# Recognizing the helices and loops of GemA

A phenylalanine projects from a helix of the regulatory protein GemA, from Chloroflexota, with a tryptophan and an arginine nearby. This surface is the target of a 63-residue minibinder. Every structure and every verdict on binding here comes from prediction, and none has been measured.

Target sequence: MQNTPIQKEIAEQDYQAGFTRVMWFAKQARRRGWKLSDRQLVHEIIQRERAARIREKSSLPMIGAEVRSAAWNHGQADALRTLLRAQRENTKKGL

Starting binder: LTELEKLYLRLMGRFQSDHEKYSELAKNTKDLIKKFKYAFKADQASDGFEGAENLFKAAVAAR

Predicted starting complex, target first:
């Protein structure tokens, strides 16, 4: 069965929602002076990718598992990677 | 309630409990790295609650 154009649009919307939420949260944390740890960012990337794989195998939530789509979790992981890259670039520049 | 609806209500309760736990941990720590960690976990629990709530509503509507 092929995915419909609507199903692909929903996945893209989910991806962007997951991405945007992380970027929004990071902005709020920065305003409050909270610090982003490289280790914490890596840990969360791993958890987001694991959740996405679990969701791809099941349409139902598991106890303690992801209730969000695989696309949403991929969006979150990519935003976390963006933050990690930016943080590492700032460290190289001495910022 | 169907068995699926009961499952979603239990997930909502768990996410609510997690949100309360991590919000309190974030509030009480002075470690700015841990504040981010706990606040992010609380935010994830809030998103989980919303997702479980939407699944519950969909299950009720499907009757």
């Amino acid at each position: 069965m092929q995915n419909t154009p609507i199903q692909k649009e929903i996945a893209e919307q989910d991806y962007q929602a997951g991405f945007t939420r992380v970027m929004w949260f990071a902005k709020q944390a920065r305003r409050r002076g909270w610090k982003l740890s490289d280790r914490q960012l890596v840990h969360e990337i791993i958890q987001r990718e694991r959740a996405a794989r679990i969701r791809e195998k099941s349409s139902l939530p598991m106890i303690g598992a992801e209730v969000r789509s695989a696309a949403w979790n991929h969006g979150q992981a990519d935003a976390l990677r963006t933050l990690l890259r930016a943080q590492r670039e700032n460290t190289k520049k001495g910022l | 309630l169907t068995e699926l609806e009961k499952l979603y209500l239990r997930l909502m309760g768990r996410f609510q409990s997690d949100h309360e736990k991590y919000s309190e941990l974030a509030k009480n720590t002075k470690d700015l790295i841990k504040k981010f960690k706990y606040a992010f976990k609380a935010d994830q629990a809030s998103d989980g609650f919303e997702g479980a709530e939407n699944l519950f509503k969909a299950a009720v509507a499907a009757r």

The phenylalanine is target F25, and the binder's second helix meets it with F36, A39, F40 and D43. The binder's first helix lies against the target loop running from P61 to R68. Each step makes one or more replacements in the parent sequence, the best design so far, and is judged against it.

## The loop edge and the surface around target F25

The first step, R14K, is predicted to be helpful and enters the parent sequence. On the binder's first helix, arginine only grazes target I63 and G64, and lysine makes no lasting contact. The contacts do not explain the gain.

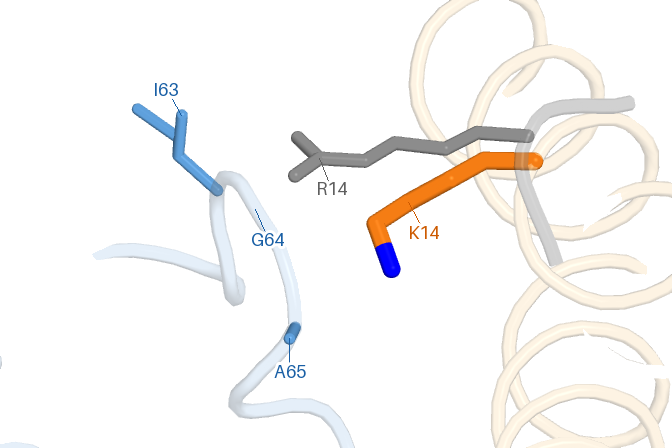
R14K beside target I63, G64 and A65, with the old side chain gray, the new one orange and target residues blue. Only one of the repeated predictions is pictured each time, with dashes for its possible hydrogen bonds; a bond that most other predictions lack is treated as absent in the text.

F40L is expected to reduce affinity sharply. The binder's phenylalanine rests against target V22, F25 and E44, whereas the leucine variant cannot be placed reliably. A smaller, branched side chain probably cannot supply the same broad face.

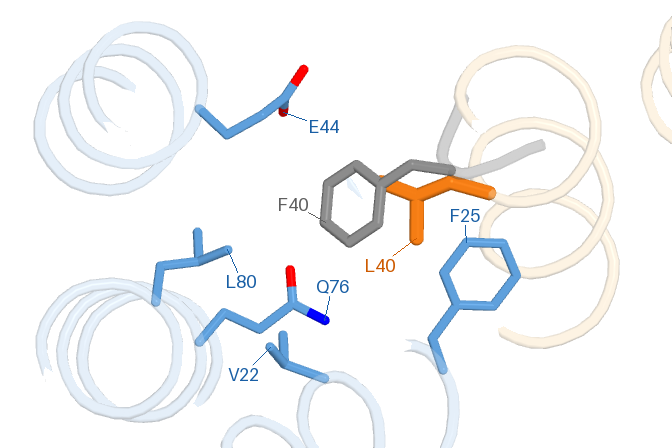
F40L among target V22, F25 and E44.

With F40M, the modelled interaction gets much weaker. Methionine is flexible and nonpolar, yet no credible complex emerges. Together with leucine, it suggests that the patch at target V22 and F25 needs the ring's shape as well as its hydrophobicity.

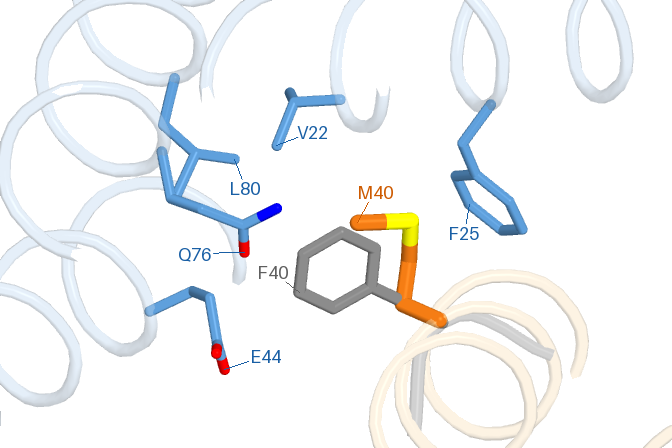
F40M overlaid on the parent pose, near target V22, F25 and E44.

K35Y/D43W/D47W/A52W is predicted to be very harmful. In the parent, binder K35 lies against target W34, D43 pairs with target R21, D47 touches target W72, and A52 skims target V67. With four aromatic replacements, the binding arrangement becomes uncertain. Crowding and lost charge are plausible causes, but no replacement can be blamed alone.

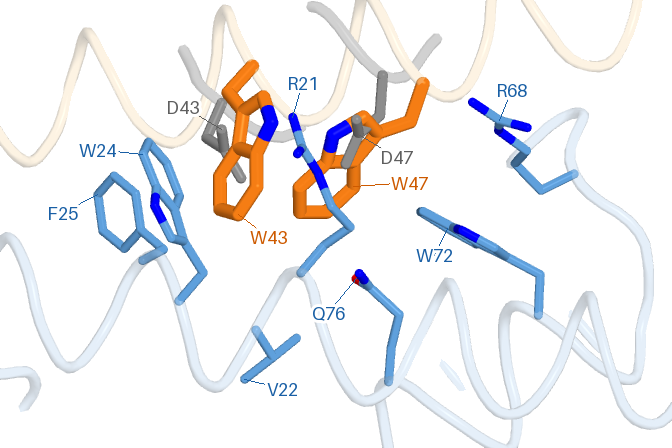
D43W and D47W near target R21, F25, R68 and W72.

F36Q greatly weakens the modelled interaction. The original ring spans target F25, A29, K35 and L36, and glutamine leaves no dependable docking. Its polar amide is presumably a poor match for this largely nonpolar junction of helix and loop.

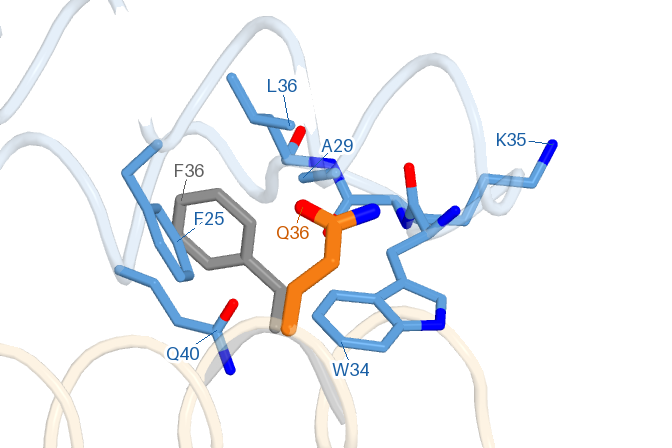
F36Q overlaid on the parent pose, near target F25, A29 and L36.

L4I/I33E/A39I/D47S is expected to reduce affinity. Binder I4 brushes target P61, and E33 trades packing on target K35 for a hydrogen bond to the backbone of target S37. I39 and S47 keep their predecessors' partners. Elsewhere, binder L32 loses its backbone hydrogen bond with target K35, and F40 loses target V22. The helix may sit less well, although the cause is not isolated.

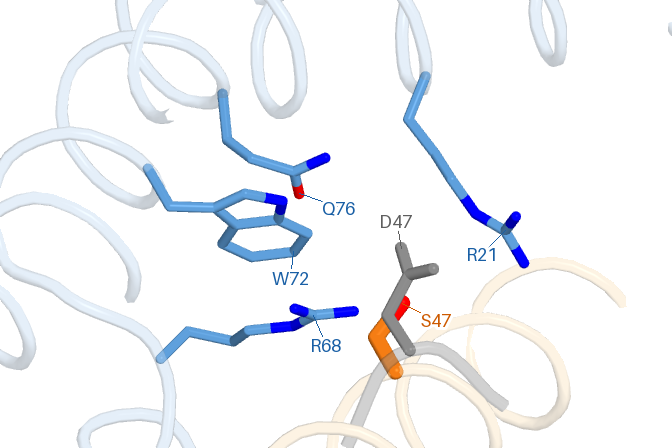
D47S beside target R21, R68 and W72.

For Y8S/L11I/F15L/Q44F, the predicted effect is severely harmful. Binder Y8 and F15 normally cover target P61, A65 and V67, with L11 at the fringe, while Q44 hydrogen-bonds to target Q76. The variant has no trustworthy placement, perhaps because it shrinks the loop-facing side chains and removes a polar partner at once.

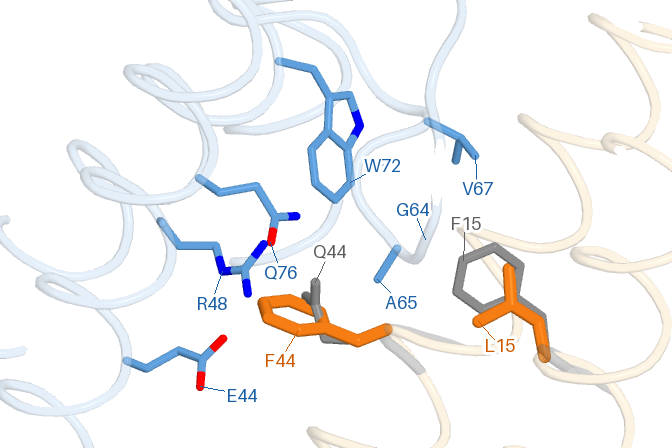
Q44F and F15L overlaid on the parent pose, near target A65, V67 and Q76.

A39S is expected to reduce affinity substantially. The binder's methyl group sits against target F25 and W34, and adding a hydroxyl leaves the complex unresolved. A likely reason is the cost of taking a polar group out of water and setting it against aromatic rings.

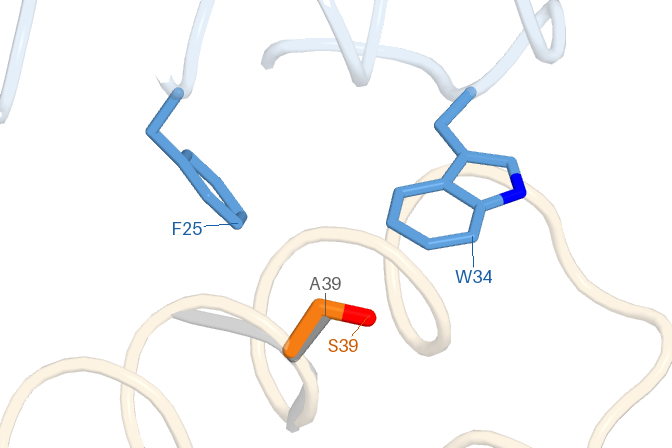
A39S overlaid on the parent pose, beside target F25 and W34.

## Beside target R68 and R21

G51A makes the modelled interaction much stronger and is carried forward. Glycine on the second helix scarcely reaches target V67 and R68, while alanine settles against both. The methyl group may fill a gap and also steady the helix. Binder D47 gains contact with target R21, although its backbone hydrogen bond to target R68 disappears, as does the salt bridge from binder E50 to that arginine.

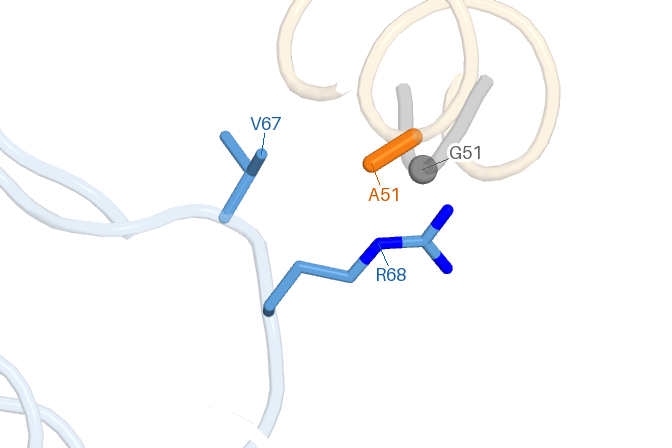
G51A beside target V67 and R68.

D43E is expected to enhance affinity, so it joins the parent sequence. Either acid forms a salt bridge with target R21 and touches target F25. Glutamate's extra methylene may let the helix sit more comfortably: the D47 and E50 links to target R68 just lost return, although other contacts go, including a salt bridge from binder K41 to target E44.

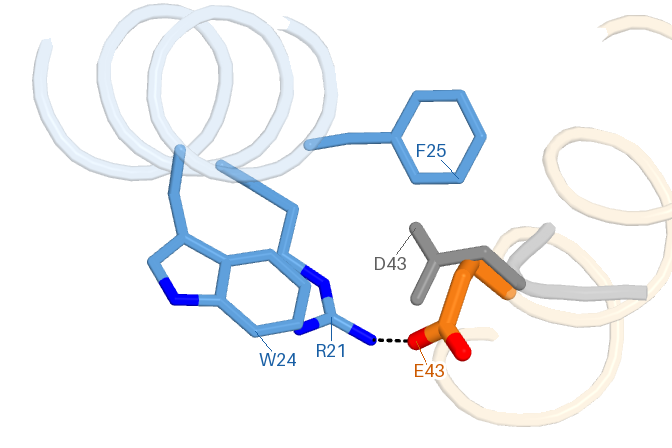
D43E beside target R21, W24 and F25.

## The rim at target S37

I33E, now made alone, is predicted to be harmful. In the current parent, the binder's isoleucine leans on target S37 and Q40. Glutamate adds a hydrogen bond to S37 but loses Q40, and the new bond apparently does not repay the lost packing.

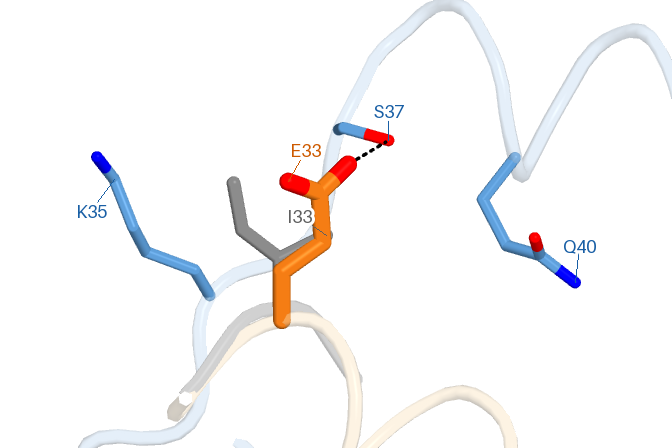
I33E near target K35, S37 and Q40.

With I33S, the modelled interaction gets weaker. Serine makes only glancing contact with target K35, S37 and Q40. Both replacements suggest that nonpolar bulk is useful here, even against polar neighbours.

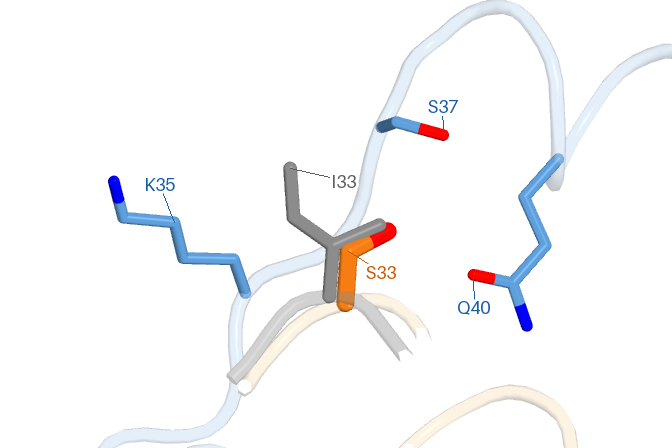
I33S near target K35, S37 and Q40.

## Between target R21 and W72

D47M is expected to reduce affinity greatly. The binder's aspartate touches target R21 and W72 and forms a salt bridge with the arginine. Methionine lies against target R68 and W72 but leaves R21 altogether, so its longer side chain may fit this space poorly.

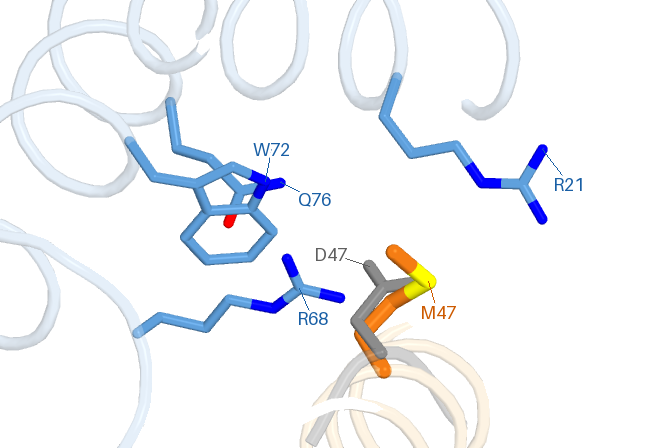
D47M among target R21, R68 and W72.

D47N is predicted to be strongly harmful. Asparagine, nearly the same size, replaces the salt bridge to target R21 with a hydrogen bond, but loses target W72 and the backbone hydrogen bond to target R68. A shift in the binder's seating may matter here, so the result does not prove that charge is required.

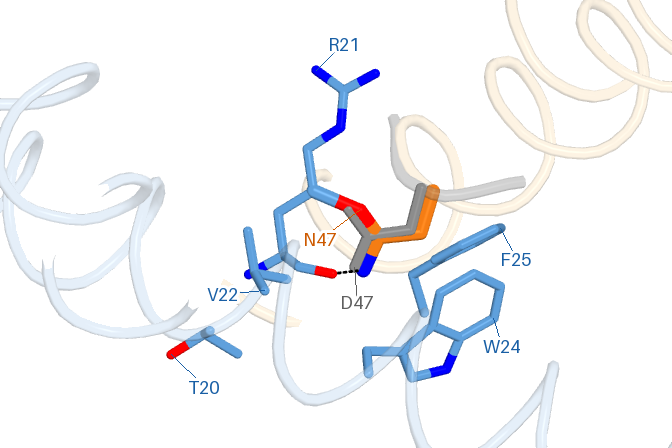
D47N with the old binder overlaid on the new pose, near target R21, W24 and F25.

## Along the target's W34 and M62 loops

L11F/F15L/K35I/F36Y leaves the modelled interaction far weaker. In the parent, binder F15 covers target A65 and V67 with L11 nearby, binder K35 meets target W34, and F36 meets target F25, A29 and L36. The variant finds no convincing position. Tyrosine's hydroxyl or the lost F15 ring could be responsible, but neither is tested alone.

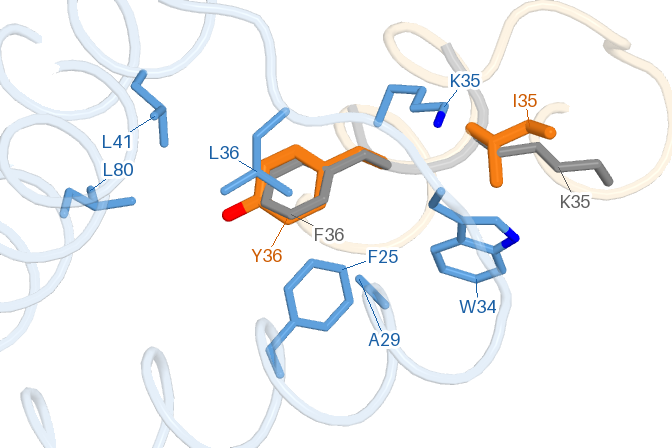
F36Y and K35I overlaid on the parent pose, near target F25, W34 and L36.

L7Q is predicted to be harmless but no real help, and the parent keeps leucine. On the first helix, L7 touches target M62, whereas glutamine holds no steady contact. That peripheral packing seems to contribute little.

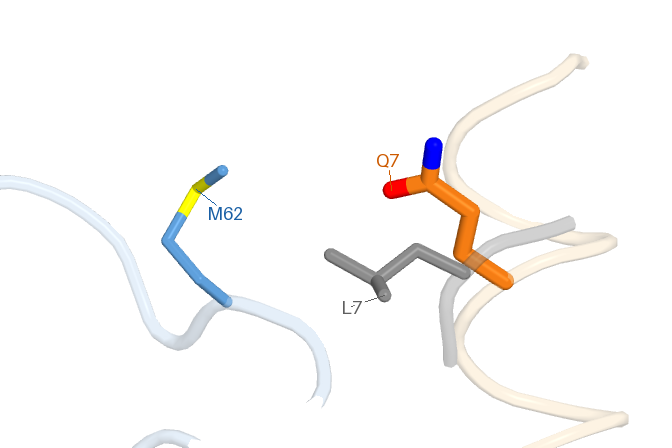
L7Q beside target M62.

L32K/A39G/D47A/G48N is expected to enhance affinity, and all four replacements are retained. Binder K32 preserves leucine's contacts with target W34 and K35, including the backbone hydrogen bond. G39 eases away from target F25 and W34 without introducing a hydroxyl, and N48 makes fuller contact with target V67.

A47 gives up the salt bridge but, unlike methionine or asparagine, keeps target R21, W72 and R68 all engaged. Binder S46 also gains a hydrogen bond to R21, which may compensate. The credit belongs to the combination, which shows that an acid at position 47 is dispensable in this setting.

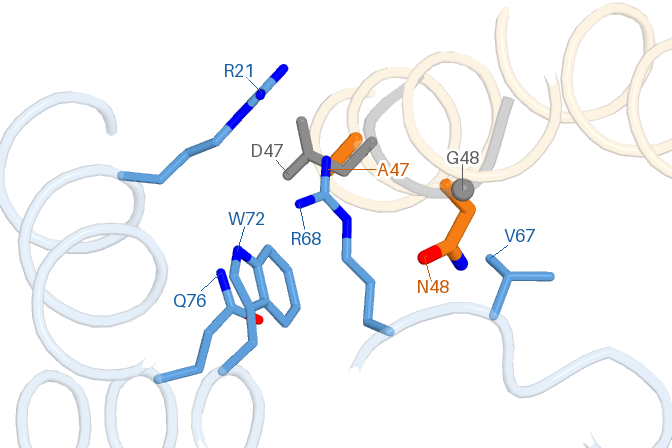
D47A and G48N near target R21, V67, R68 and W72.

With L55K, the modelled interaction is essentially unchanged, and the parent stays as it is. The binder's leucine touches target M62 and V67, while lysine retains only V67. Its hydrocarbon stem may be an adequate substitute at this edge.

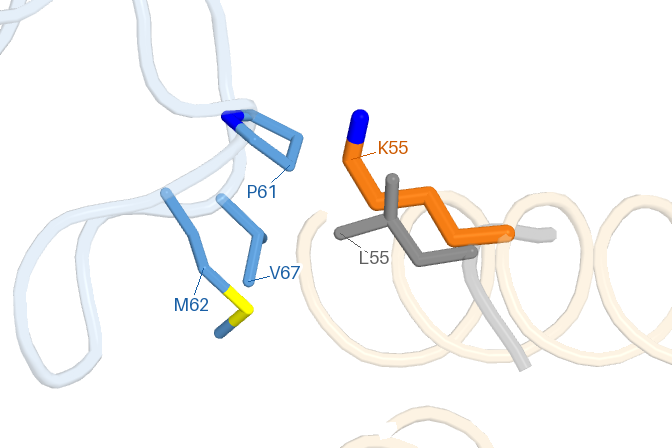
L55K near target P61, M62 and V67.

## The interface as a whole

The best design carries R14K/L32K/A39G/D43E/D47A/G48N/G51A. Its interface is modelled with confidence, and its predicted interaction is much stronger than that of the starting binder.

Final binder: LTELEKLYLRLMGKFQSDHEKYSELAKNTKDKIKKFKYGFKAEQASANFEAAENLFKAAVAAR

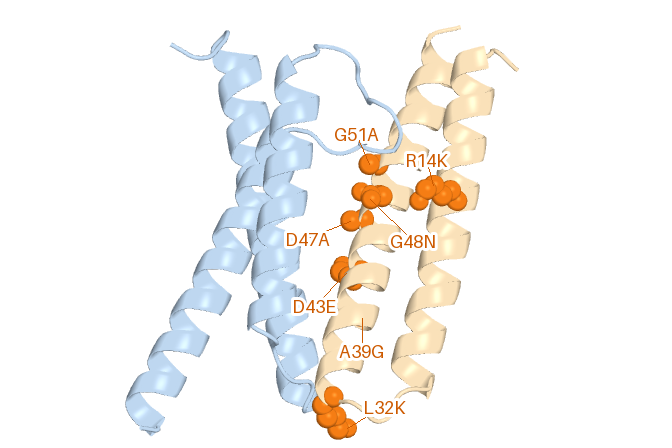
The final complex, with the target pale blue, the binder pale orange and side chains that differ from the start as orange spheres.

The predictions favor a binder whose second helix presents two phenylalanines, F36 and F40, to the surface around target F25. Around them, they favor glutamate at binder position 43 for target R21, alanine at 51 against target V67 and R68, and isoleucine over glutamate or serine at 33. Position 47 appears to suit a compact residue that keeps both target R21 and W72 in reach. Binder Y8, F15 and Q44 supply further contacts whose separate worth is untested, while positions 7 and 55 each tolerate a polar replacement.

They disfavor removing either central ring, placing serine at binder position 39 beside the target's aromatics, and putting methionine or asparagine at 47. On this surface, small adjustments around an intact aromatic core fare better in the models than adding several bulky side chains at once.